User: The target is chorismate mutase from Streptococcus halichoeri, possibly a single domain: MSDQLQTVRKEIDQLNIELVSLLEQRMYLVQQVLDYKRKQRLPILDQAREARTLEKIADEVHNKAYQPAILESFQAIMAASRHFQDKISEETNHA

The starting antibody Fv, each chain numbered sequentially: VH: EVQLVESGGGLVQPGGSLRLSCATSGFKFRLYSMSWVRQPPGKALEWLGFIADGLSDDTTEYSASVKGRFSISRDNSQSILYLQMNTLRAEDSATYYCARGELTNVGLAYWGQGTSVTVSS VL: DIVMTQSPSSLAVSAGEKVTMSCKSSQSLLDEDDDGNYLAWYQQKPGQSPKLLIYWASKRASGVPDRFTGSGSGTDFTLTINGVQAEDLAVYYCKQFRNGHTFGGGTKLELK

The two are predicted to dock like this:
């Protein structure tokens, strides 16, 4: 019983490593978009475009039982990206 | 089940103020944007504004017709949406609806039953 | 500001007929980057709150019968009811959400 739980936790740990790599790649690309919006004085939040993104993500979900959790996760990922860009904009303005 | 219930409507004099409430249940309120929409008797729907989900710092946006006079707020701990209406005019007389914005579109799939506001001297 | 124009303002039909109604925007609602048309359709039956029918111009909301079809792109959009039923008697509104949010003036559907 403890071996089964330990095996599952190790598999989750490995998946988390892969997720970190993907989140770093995503952040790199998203920062280019957000930096453009900052330079054009566009709002960082575009609710309708983010809803479009979430729709595309929902279409990629095969196990629909997971969809609510996956959508919530991506909502948080997108919010974190906006918050990070806000911090970078604050530091850039200071410099 | 998703429920939205507006309250706080009534009769008010021009120049007065009124606060509407929208009590919500059956969903994770803080994850959703919320809108206010009004409808004068016998007339078309008019979108008034929205407030973003709680992950977006409750950012608001307003229609030009009410910007500066109305403000939208939310209490994520109690799952209540508010509309503060100031400097009311006769043309603000309408049924006021709250509605939930969907995650994968900004369509308003869930609406309350509405609360009536009459601005009259 | 995007102006939304619906036509006709009203129409009367017999049960079972095919109905089309128009929604036109003063600016394109198509975003070429995400290929989305930022338009929704709503139904409002007498004495009731509005109900979402169509989003992204052509996708049916949950529980909406397949006799309702949204079509069009850019500035010209159509709601079609293929085989009108008595419970479809309502006012129909389009709403743009590309820049701000704007409802059209509505099309009232009546029974002959």
């Amino acid at each position: 019983m403890s071996d089964q739980l330990q095996t599952v936790r190790k598999e989750i740990d490995q998946l988390n490593i892969e997720l970190v790599s993907l989140l770093e790649q995503r952040m790199y690309l998203v920062q280019q978009v957000l930096d453009y919006k900052r330079k054009q004085r566009l709002p960082i939040l575009d609710q309708a475009r983010e809803a479009r993104t979430l729709e595309k993500i929902a279409d990629e979900v095969h196990n629909k039982a997971y969809q609510p959790a996956i959508l919530e996760s991506f909502q948080a990922i997108m919010a974190a990206s906006r918050h990070f860009q806000d911090k970078i904009s604050e530091e850039t303005n200071h410099a | 089940e998703v429920q939205l219930v507006e309250s706080g409507g009534g009769l008010v004099q021009p120049g007065g103020s009124l606060r509407l409430s929208c009590a919500t249940s059956g969903f994770k309120f803080r994850l959703y944007s919320m809108s206010w929409v009004r409808q004068p008797p016998g007339k078309a729907l008019e979108w008034l504004g929205f407030i973003a989900d709680g992950l977006s710092d409750d950012t608001t946006e307003y229609s030009a017709s009410v910007k500066g006079r109305f403000s939208i707020s939310r209490d994520n701990s109690q799952s209540i949406l508010y509309l503060q209406m100031n400097t009311l005019r006769a043309e603000d007389s309408a049924t006021y609806y709250c509605a939930r914005g969907e995650l994968t579109n900004v369509g308003l799939a869930y609406w309350g039953q509405g609360t009536s506001v009459t601005v009259s001297s | 500001d995007i102006v939304m124009t619906q036509s006709p303002s009203s129409l009367a039909v017999s049960a079972g007929e095919k109905v089309t109604m128009s929604c036109k925007s003063s600016q394109s609602l198509l975003d070429e980057d995400d290929d989305g048309n930022y338009l929704a359709w709503y139904q409002q039956k007498p004495g009731q709150s509005p109900k979402l029918l169509i989003y992204w111009a052509s996708k049916r909301a949950s529980g909406v019968p397949d006799r309702f079809t949204g079509s069009g792109s850019g500035t010209d959009f159509t709601l079609t009811i293929n085989g009108v039923q008595a419970e479809d008697l309502a006012v129909y509104y389009c709403k743009q959400f590309r820049n701000g949010h704007t409802f059209g003036g509505g099309t009232k559907l009546e029974l002959k």

Where do they meet?

Expert: On a mostly helical surface. The light chain faces target Ala48, Arg49, Arg52 and Glu55, while the heavy chain spans Leu45 to Glu55 and Glu72 to His83. All structures and outcomes here are computed, not measured. Each mutant is compared with the template, the best design so far.

User: With heavy Asp53Asn, Thr104Ile and Asn105Glu plus light Asp34Trp, does the antibody hold on as well?

Expert: No, predicted binding is far weaker, with no reliable pose. Heavy Thr104 in CDR-H3 normally rests against target Leu54 and Glu55, and light Asp34 in CDR-L1 pairs with Arg49. Losing that charge pair may contribute.

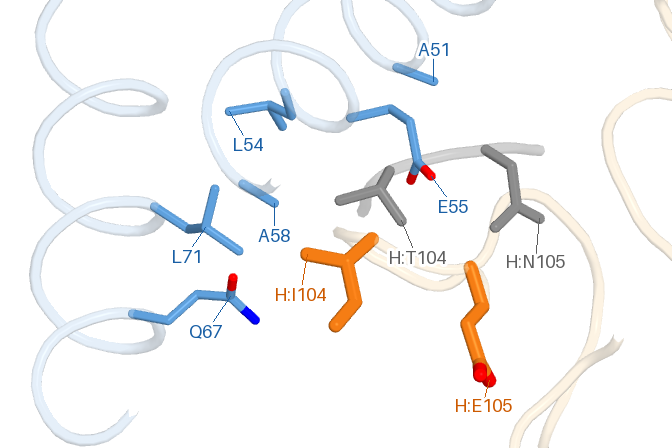
Heavy Thr104Ile and Asn105Glu near target Ala51, Leu54 and Glu55, with old side chains gray, new ones orange and target residues blue. Throughout, dashed lines are the polar contacts of just the one model drawn; the discussion ignores those that don't recur across predictions.

User: How would binding shift with heavy Phe50Ser, Asp53Tyr and Leu55Glu plus light Tyr38Ile?

Expert: It would likely weaken, and the pose becomes uncertain. In CDR-H2, heavy Phe50 lies against target Gln47, and heavy Leu55 against Gln75 and Ala79. Serine and glutamate may cover those surfaces poorly.

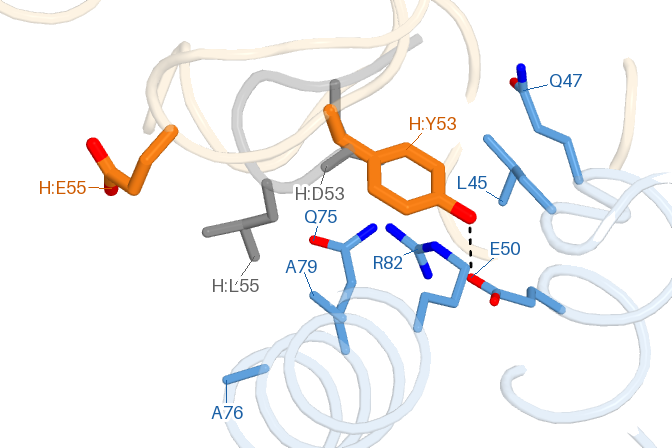
Heavy Asp53Tyr and Leu55Glu near target Gln47, Gln75 and Ala79.

User: What is the verdict on heavy Leu103Val with light Gly36Asn and Phe97Gly?

Expert: Strongly unfavourable; predicted binding plunges and no convincing complex emerges. The first two positions only graze the target, but light Phe97 in CDR-L3 covers target Ala48, which glycine cannot do.

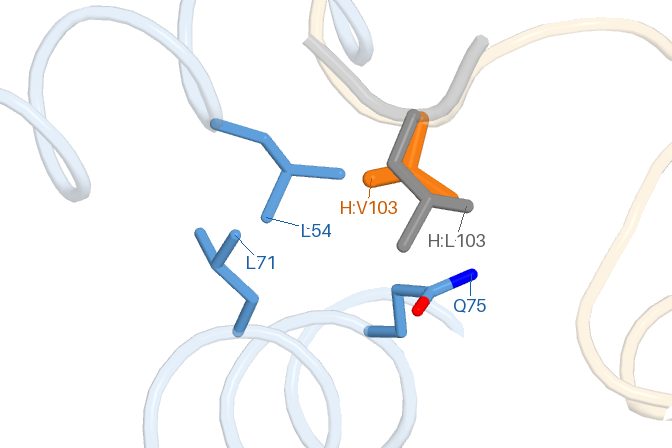
Heavy Leu103Val near target Leu54, Leu71 and Gln75.

User: Heavy Phe50Leu, Leu103Val and Asn105Trp with light Gly36Tyr bind about as well as the template. True or false?

Expert: False; predicted binding is much worse, without a trustworthy pose. The heavy ring against target Gln47 disappears, and bulky aromatics may crowd the spots beside Ala51 and Arg52.

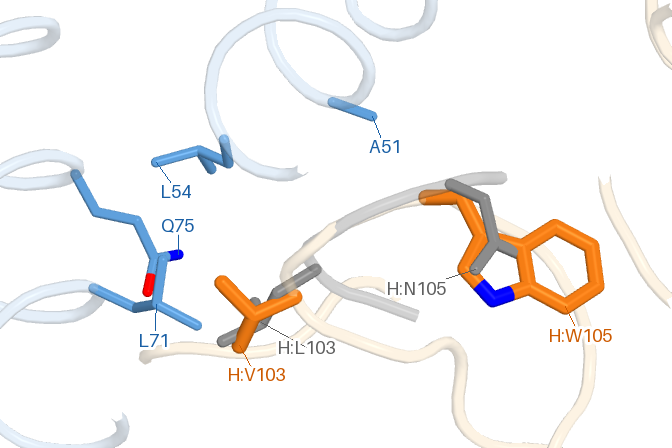
Heavy Leu103Val and Asn105Trp near target Ala51, Leu54 and Gln75.

User: Does the grip survive heavy Arg30Ser, Leu31Ser, Leu55Ser and Leu103Ile?

Expert: Yes, it is predicted to hold about as well. Heavy Ser31 and Ser55 give up the leucines' packing around target Glu72, Gln75 and Ala79, while heavy Ile103 settles against Gln75, perhaps compensating.

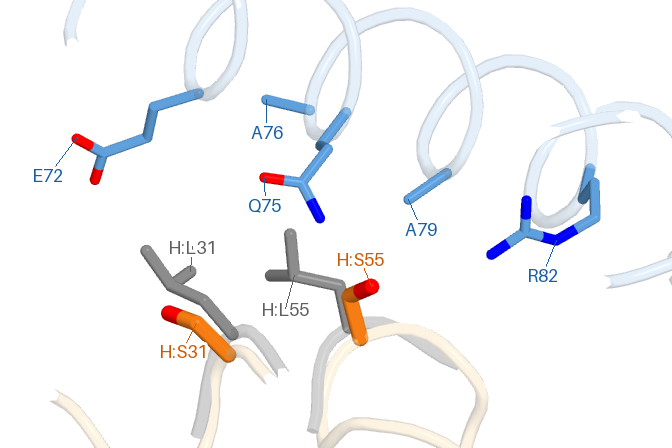
Heavy Leu55Ser and Leu31Ser near target Glu72, Gln75 and Ala79.

User: What would heavy Ser33Met, Leu55Phe and Leu103Ile with light Asp33Tyr do to binding?

Expert: It would probably not shift. Heavy Phe55 extends the packing to target Ala76, and heavy Arg30 pairs with Glu72, but position 33 of each chain loses a faint contact.

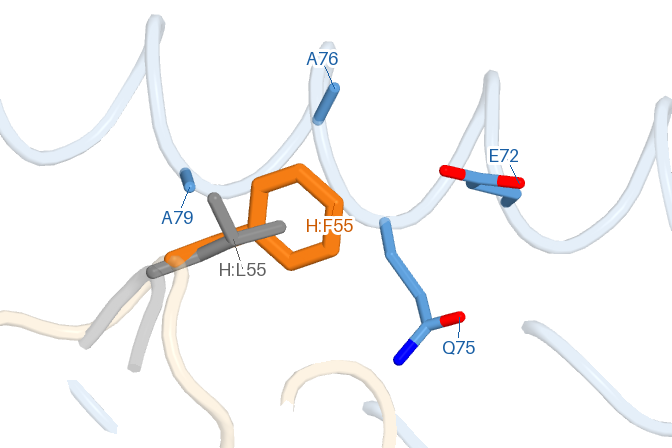
Heavy Leu55Phe near target Gln75, Ala76 and Ala79.

User: How do you rate heavy Ser33Arg with light Tyr38Ile, Trp56Ser and Phe97Asp?

Expert: Unfavourable; predicted binding falls. Heavy Arg33 packs against target Gln47 and light Ile38 still meets Ala48. However, light Ser56 in CDR-L2 loses tryptophan's hold on Arg52 and Glu55, and light Asp97 leaves Ala48. Those missing rings plausibly outweigh the gain.

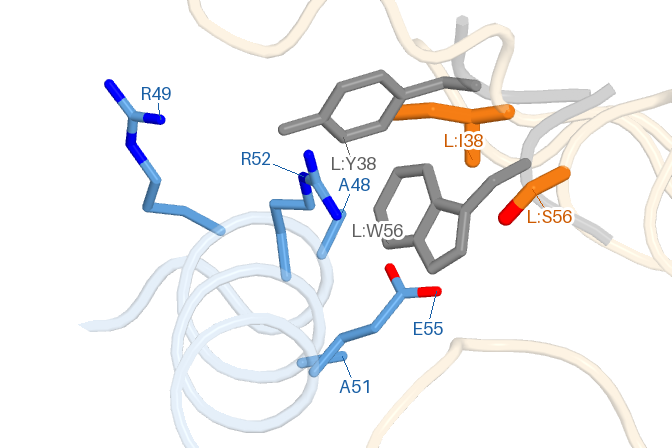
Light Trp56Ser and Tyr38Ile near target Ala48, Arg52 and Glu55.

User: Heavy Leu31Ile and Leu55Phe with light Gly36Val and Tyr38Arg match the template. True or false?

Expert: False; predicted binding is far worse and the pose unresolved. Light Tyr38 sat against target Ala48, and arginine there might repel neighbouring Arg49.

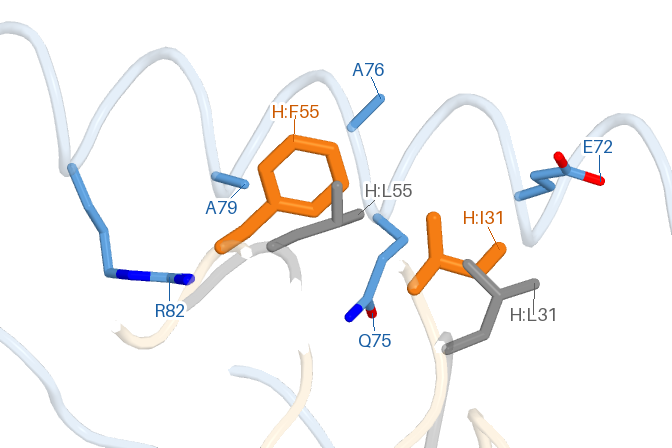
Heavy Leu55Phe and Leu31Ile near target Glu72, Gln75 and Ala79.

User: Does heavy Leu103Phe with light Asp34Lys and Trp56Glu hold on as well?

Expert: No, the predicted hold is much poorer, with no dependable pose. Light Lys34 reverses the charge that paired with target Arg49, and light Glu56 puts an acid where tryptophan hydrogen-bonded to Glu55. Both could cause repulsion.

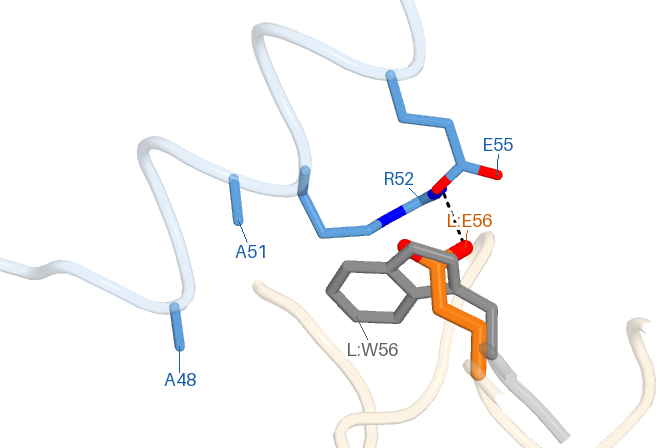
Light Trp56Glu near target Arg52 and Glu55.

User: How would binding respond to heavy Val106Phe with light Asp31Tyr and Tyr38Asp?

Expert: It would probably strengthen, so this mutant becomes the template. Heavy Phe106 covers target Gln47 as well as Ala48. Light Tyr31 packs along Arg49 while light Asp38 takes over the salt bridge, a pairing that seems to suit arginine's long stem and charged tip. A few other light contacts lapse, including Lys59's bridge to target Asp59.

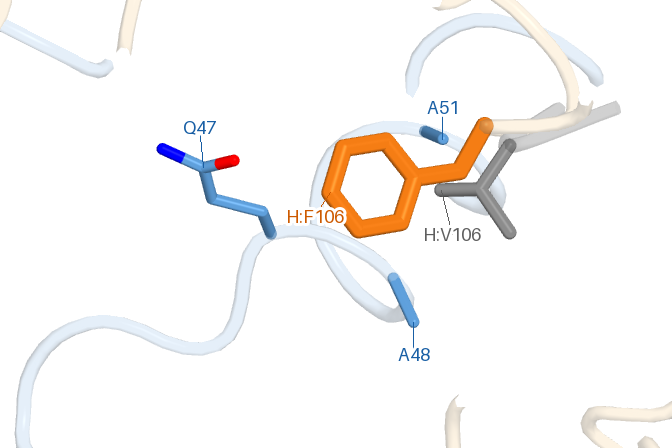
Heavy Val106Phe near target Gln47 and Ala48.

User: Your verdict on heavy Phe50Met and Leu55Trp with light Lys59Asp and Phe97Val?

Expert: Very unfavourable; predicted binding drops steeply and no clear pose remains. Light Asp59 replaces a salt bridge to target Glu55 with a like charge, and the rings against Gln47 and Ala48 go too. Any of these might be responsible.

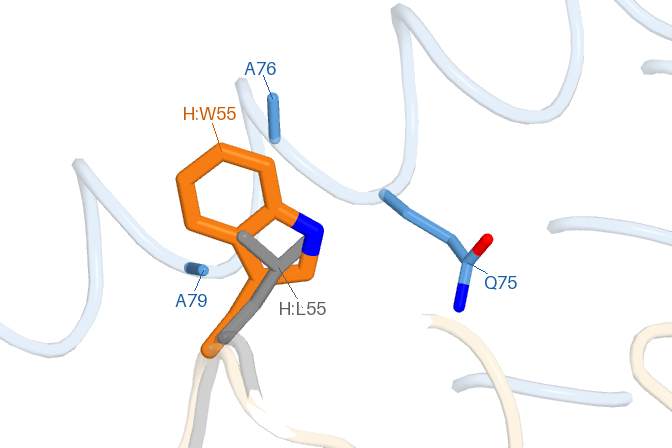
Heavy Leu55Trp near target Gln75, Ala76 and Ala79.

User: Heavy Arg30Trp with light Asp38Glu and Arg98Pro leaves binding level. True or false?

Expert: False; it is predicted to be far worse. Two salt bridges vanish, heavy 30 to target Glu72 and light 38 to Arg49, although glutamate keeps the charge. Light Pro98 meets Ala48 but may distort CDR-L3.

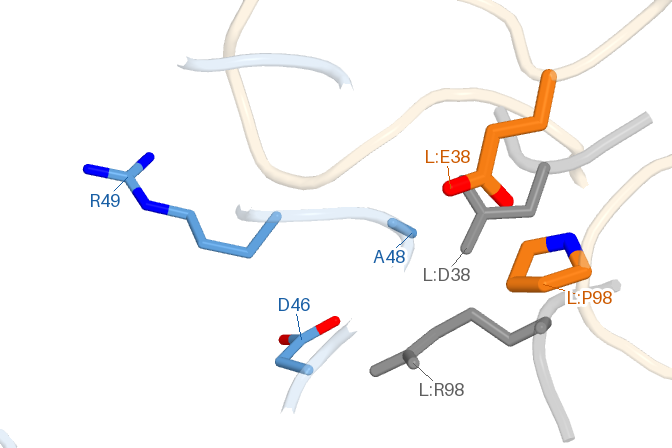
Light Asp38Glu and Arg98Pro near target Ala48 and Arg49.

User: Does the hold persist with heavy Leu55Tyr, Ser56Lys and Gly101Ile plus light Gly36Val?

Expert: Yes, and it is predicted to improve, making this the template. Heavy Tyr55 spreads over target Gln75, Ala76 and Ala79. Heavy Lys56 trades a hydrogen bond to Arg82 for packing along Leu45 and Gln47 and a salt bridge to Glu50, despite Arg82's nearby positive charge. Light Val36 packs against Arg52, while heavy Ile101 makes no lasting contact. Their separate contributions are unknown.

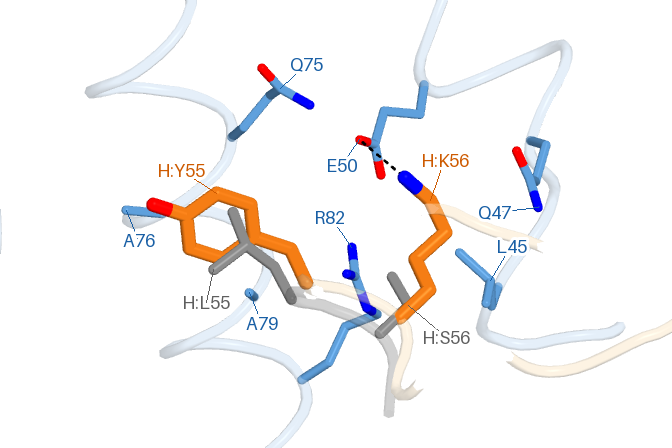
Heavy Leu55Tyr and Ser56Lys near target Gln47, Glu50, Gln75 and Ala79.

User: Which way would heavy Ala52Val, Tyr55Trp, Asn105Ser and Phe106Ile move binding?

Expert: It would likely weaken sharply, leaving no credible pose. Heavy 106 loses its ring over target Gln47 and Ala48, and tryptophan may be too large for the patch around Ala76 and Ala79.

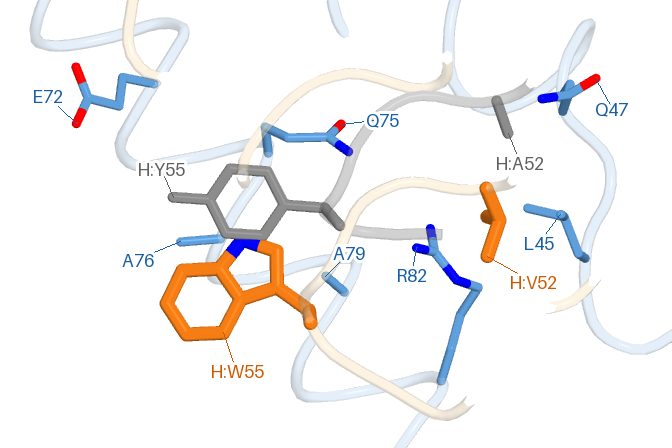
Heavy Tyr55Trp and Ala52Val near target Gln47, Ala76 and Ala79.

User: How would you judge heavy Arg30Tyr, Leu31Ile and Asp58Gly?

Expert: Neutral; predicted binding is flat. In CDR-H1, heavy Ile31 reproduces leucine's contacts with target Glu72 and Gln75, while heavy 30 and 58 stay clear of the target. Heavy Tyr55 gains a hydrogen bond to Glu72, with no evident benefit.

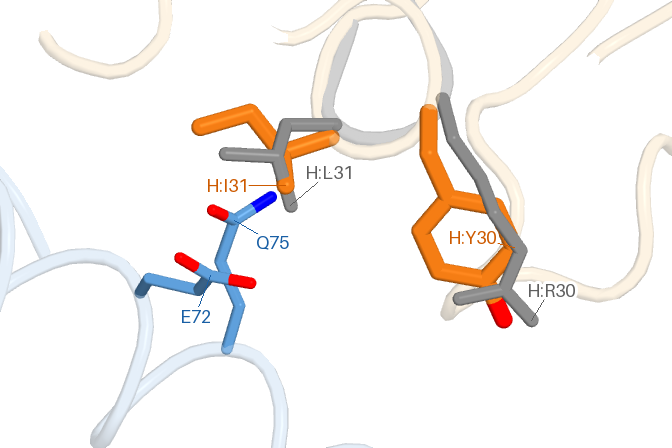
Heavy Leu31Ile and Arg30Tyr near target Glu72 and Gln75.

User: Heavy Arg30Tyr, Leu31Ile and Gly54Lys with light Asn99Tyr equal the template. True or false?

Expert: False; this mutant is predicted to bind better and is carried forward. Heavy Tyr30 and Tyr55 both hydrogen-bond to target Glu72, which loses its bridge to heavy Lys28, and heavy Asp57 bonds to His83. Heavy Ile31 keeps leucine's contacts. Neither heavy Lys54 nor light Tyr99 touches the target steadily, so any effect of theirs is presumably indirect.

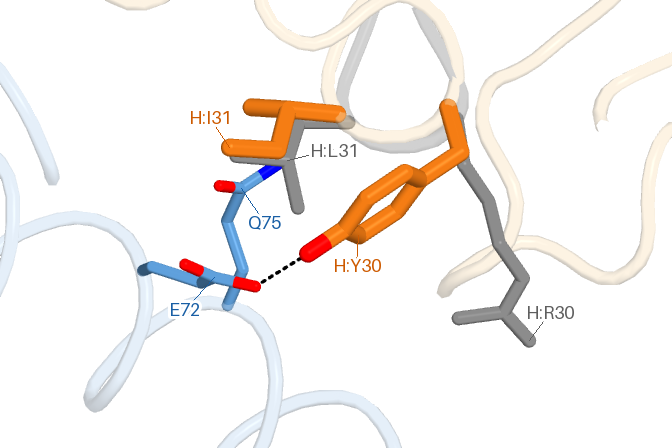
Heavy Leu31Ile and Arg30Tyr beside target Glu72 and Gln75.

User: Which design is best overall?

Expert: That last mutant, predicted to bind far better than the start, with a moderately confident interface: VH: EVQLVESGGGLVQPGGSLRLSCATSGFKFYIYSMSWVRQPPGKALEWLGFIADKYKDDTTEYSASVKGRFSISRDNSQSILYLQMNTLRAEDSATYYCARIELTNFGLAYWGQGTSVTVSS VL: DIVMTQSPSSLAVSAGEKVTMSCKSSQSLLYEDDDVNDLAWYQQKPGQSPKLLIYWASKRASGVPDRFTGSGSGTDFTLTINGVQAEDLAVYYCKQFRYGHTFGGGTKLELK

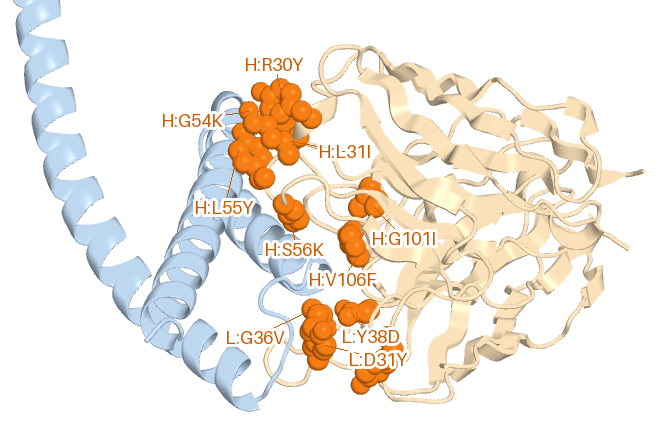
The final complex, target pale blue and antibody pale orange, with side chains that differ from the start as orange spheres.

User: What does this target want from a binder?

Expert: The predictions favour aromatic cover for target Gln47 and Ala48, from heavy Phe50, heavy Phe106 and light Phe97, with light Trp56 against Arg52 and Glu55. They favour complementary charges: light Asp34 for target Arg49, heavy Lys56 for Glu50 and light Lys59 for Glu55. Light Tyr31 and Val36 add packing along the arginines. Around target Glu72 to Ala79, tyrosines at heavy 30 and 55 supply hydrogen bonds, with heavy Tyr55 and Ile31 providing packing.

The predictions argue against stripping those rings, reversing the charges at light 34 or 59, putting arginine or glutamate at light 38, or placing tryptophan at heavy 55. Every mutant combines several mutations, so each preference remains an inference.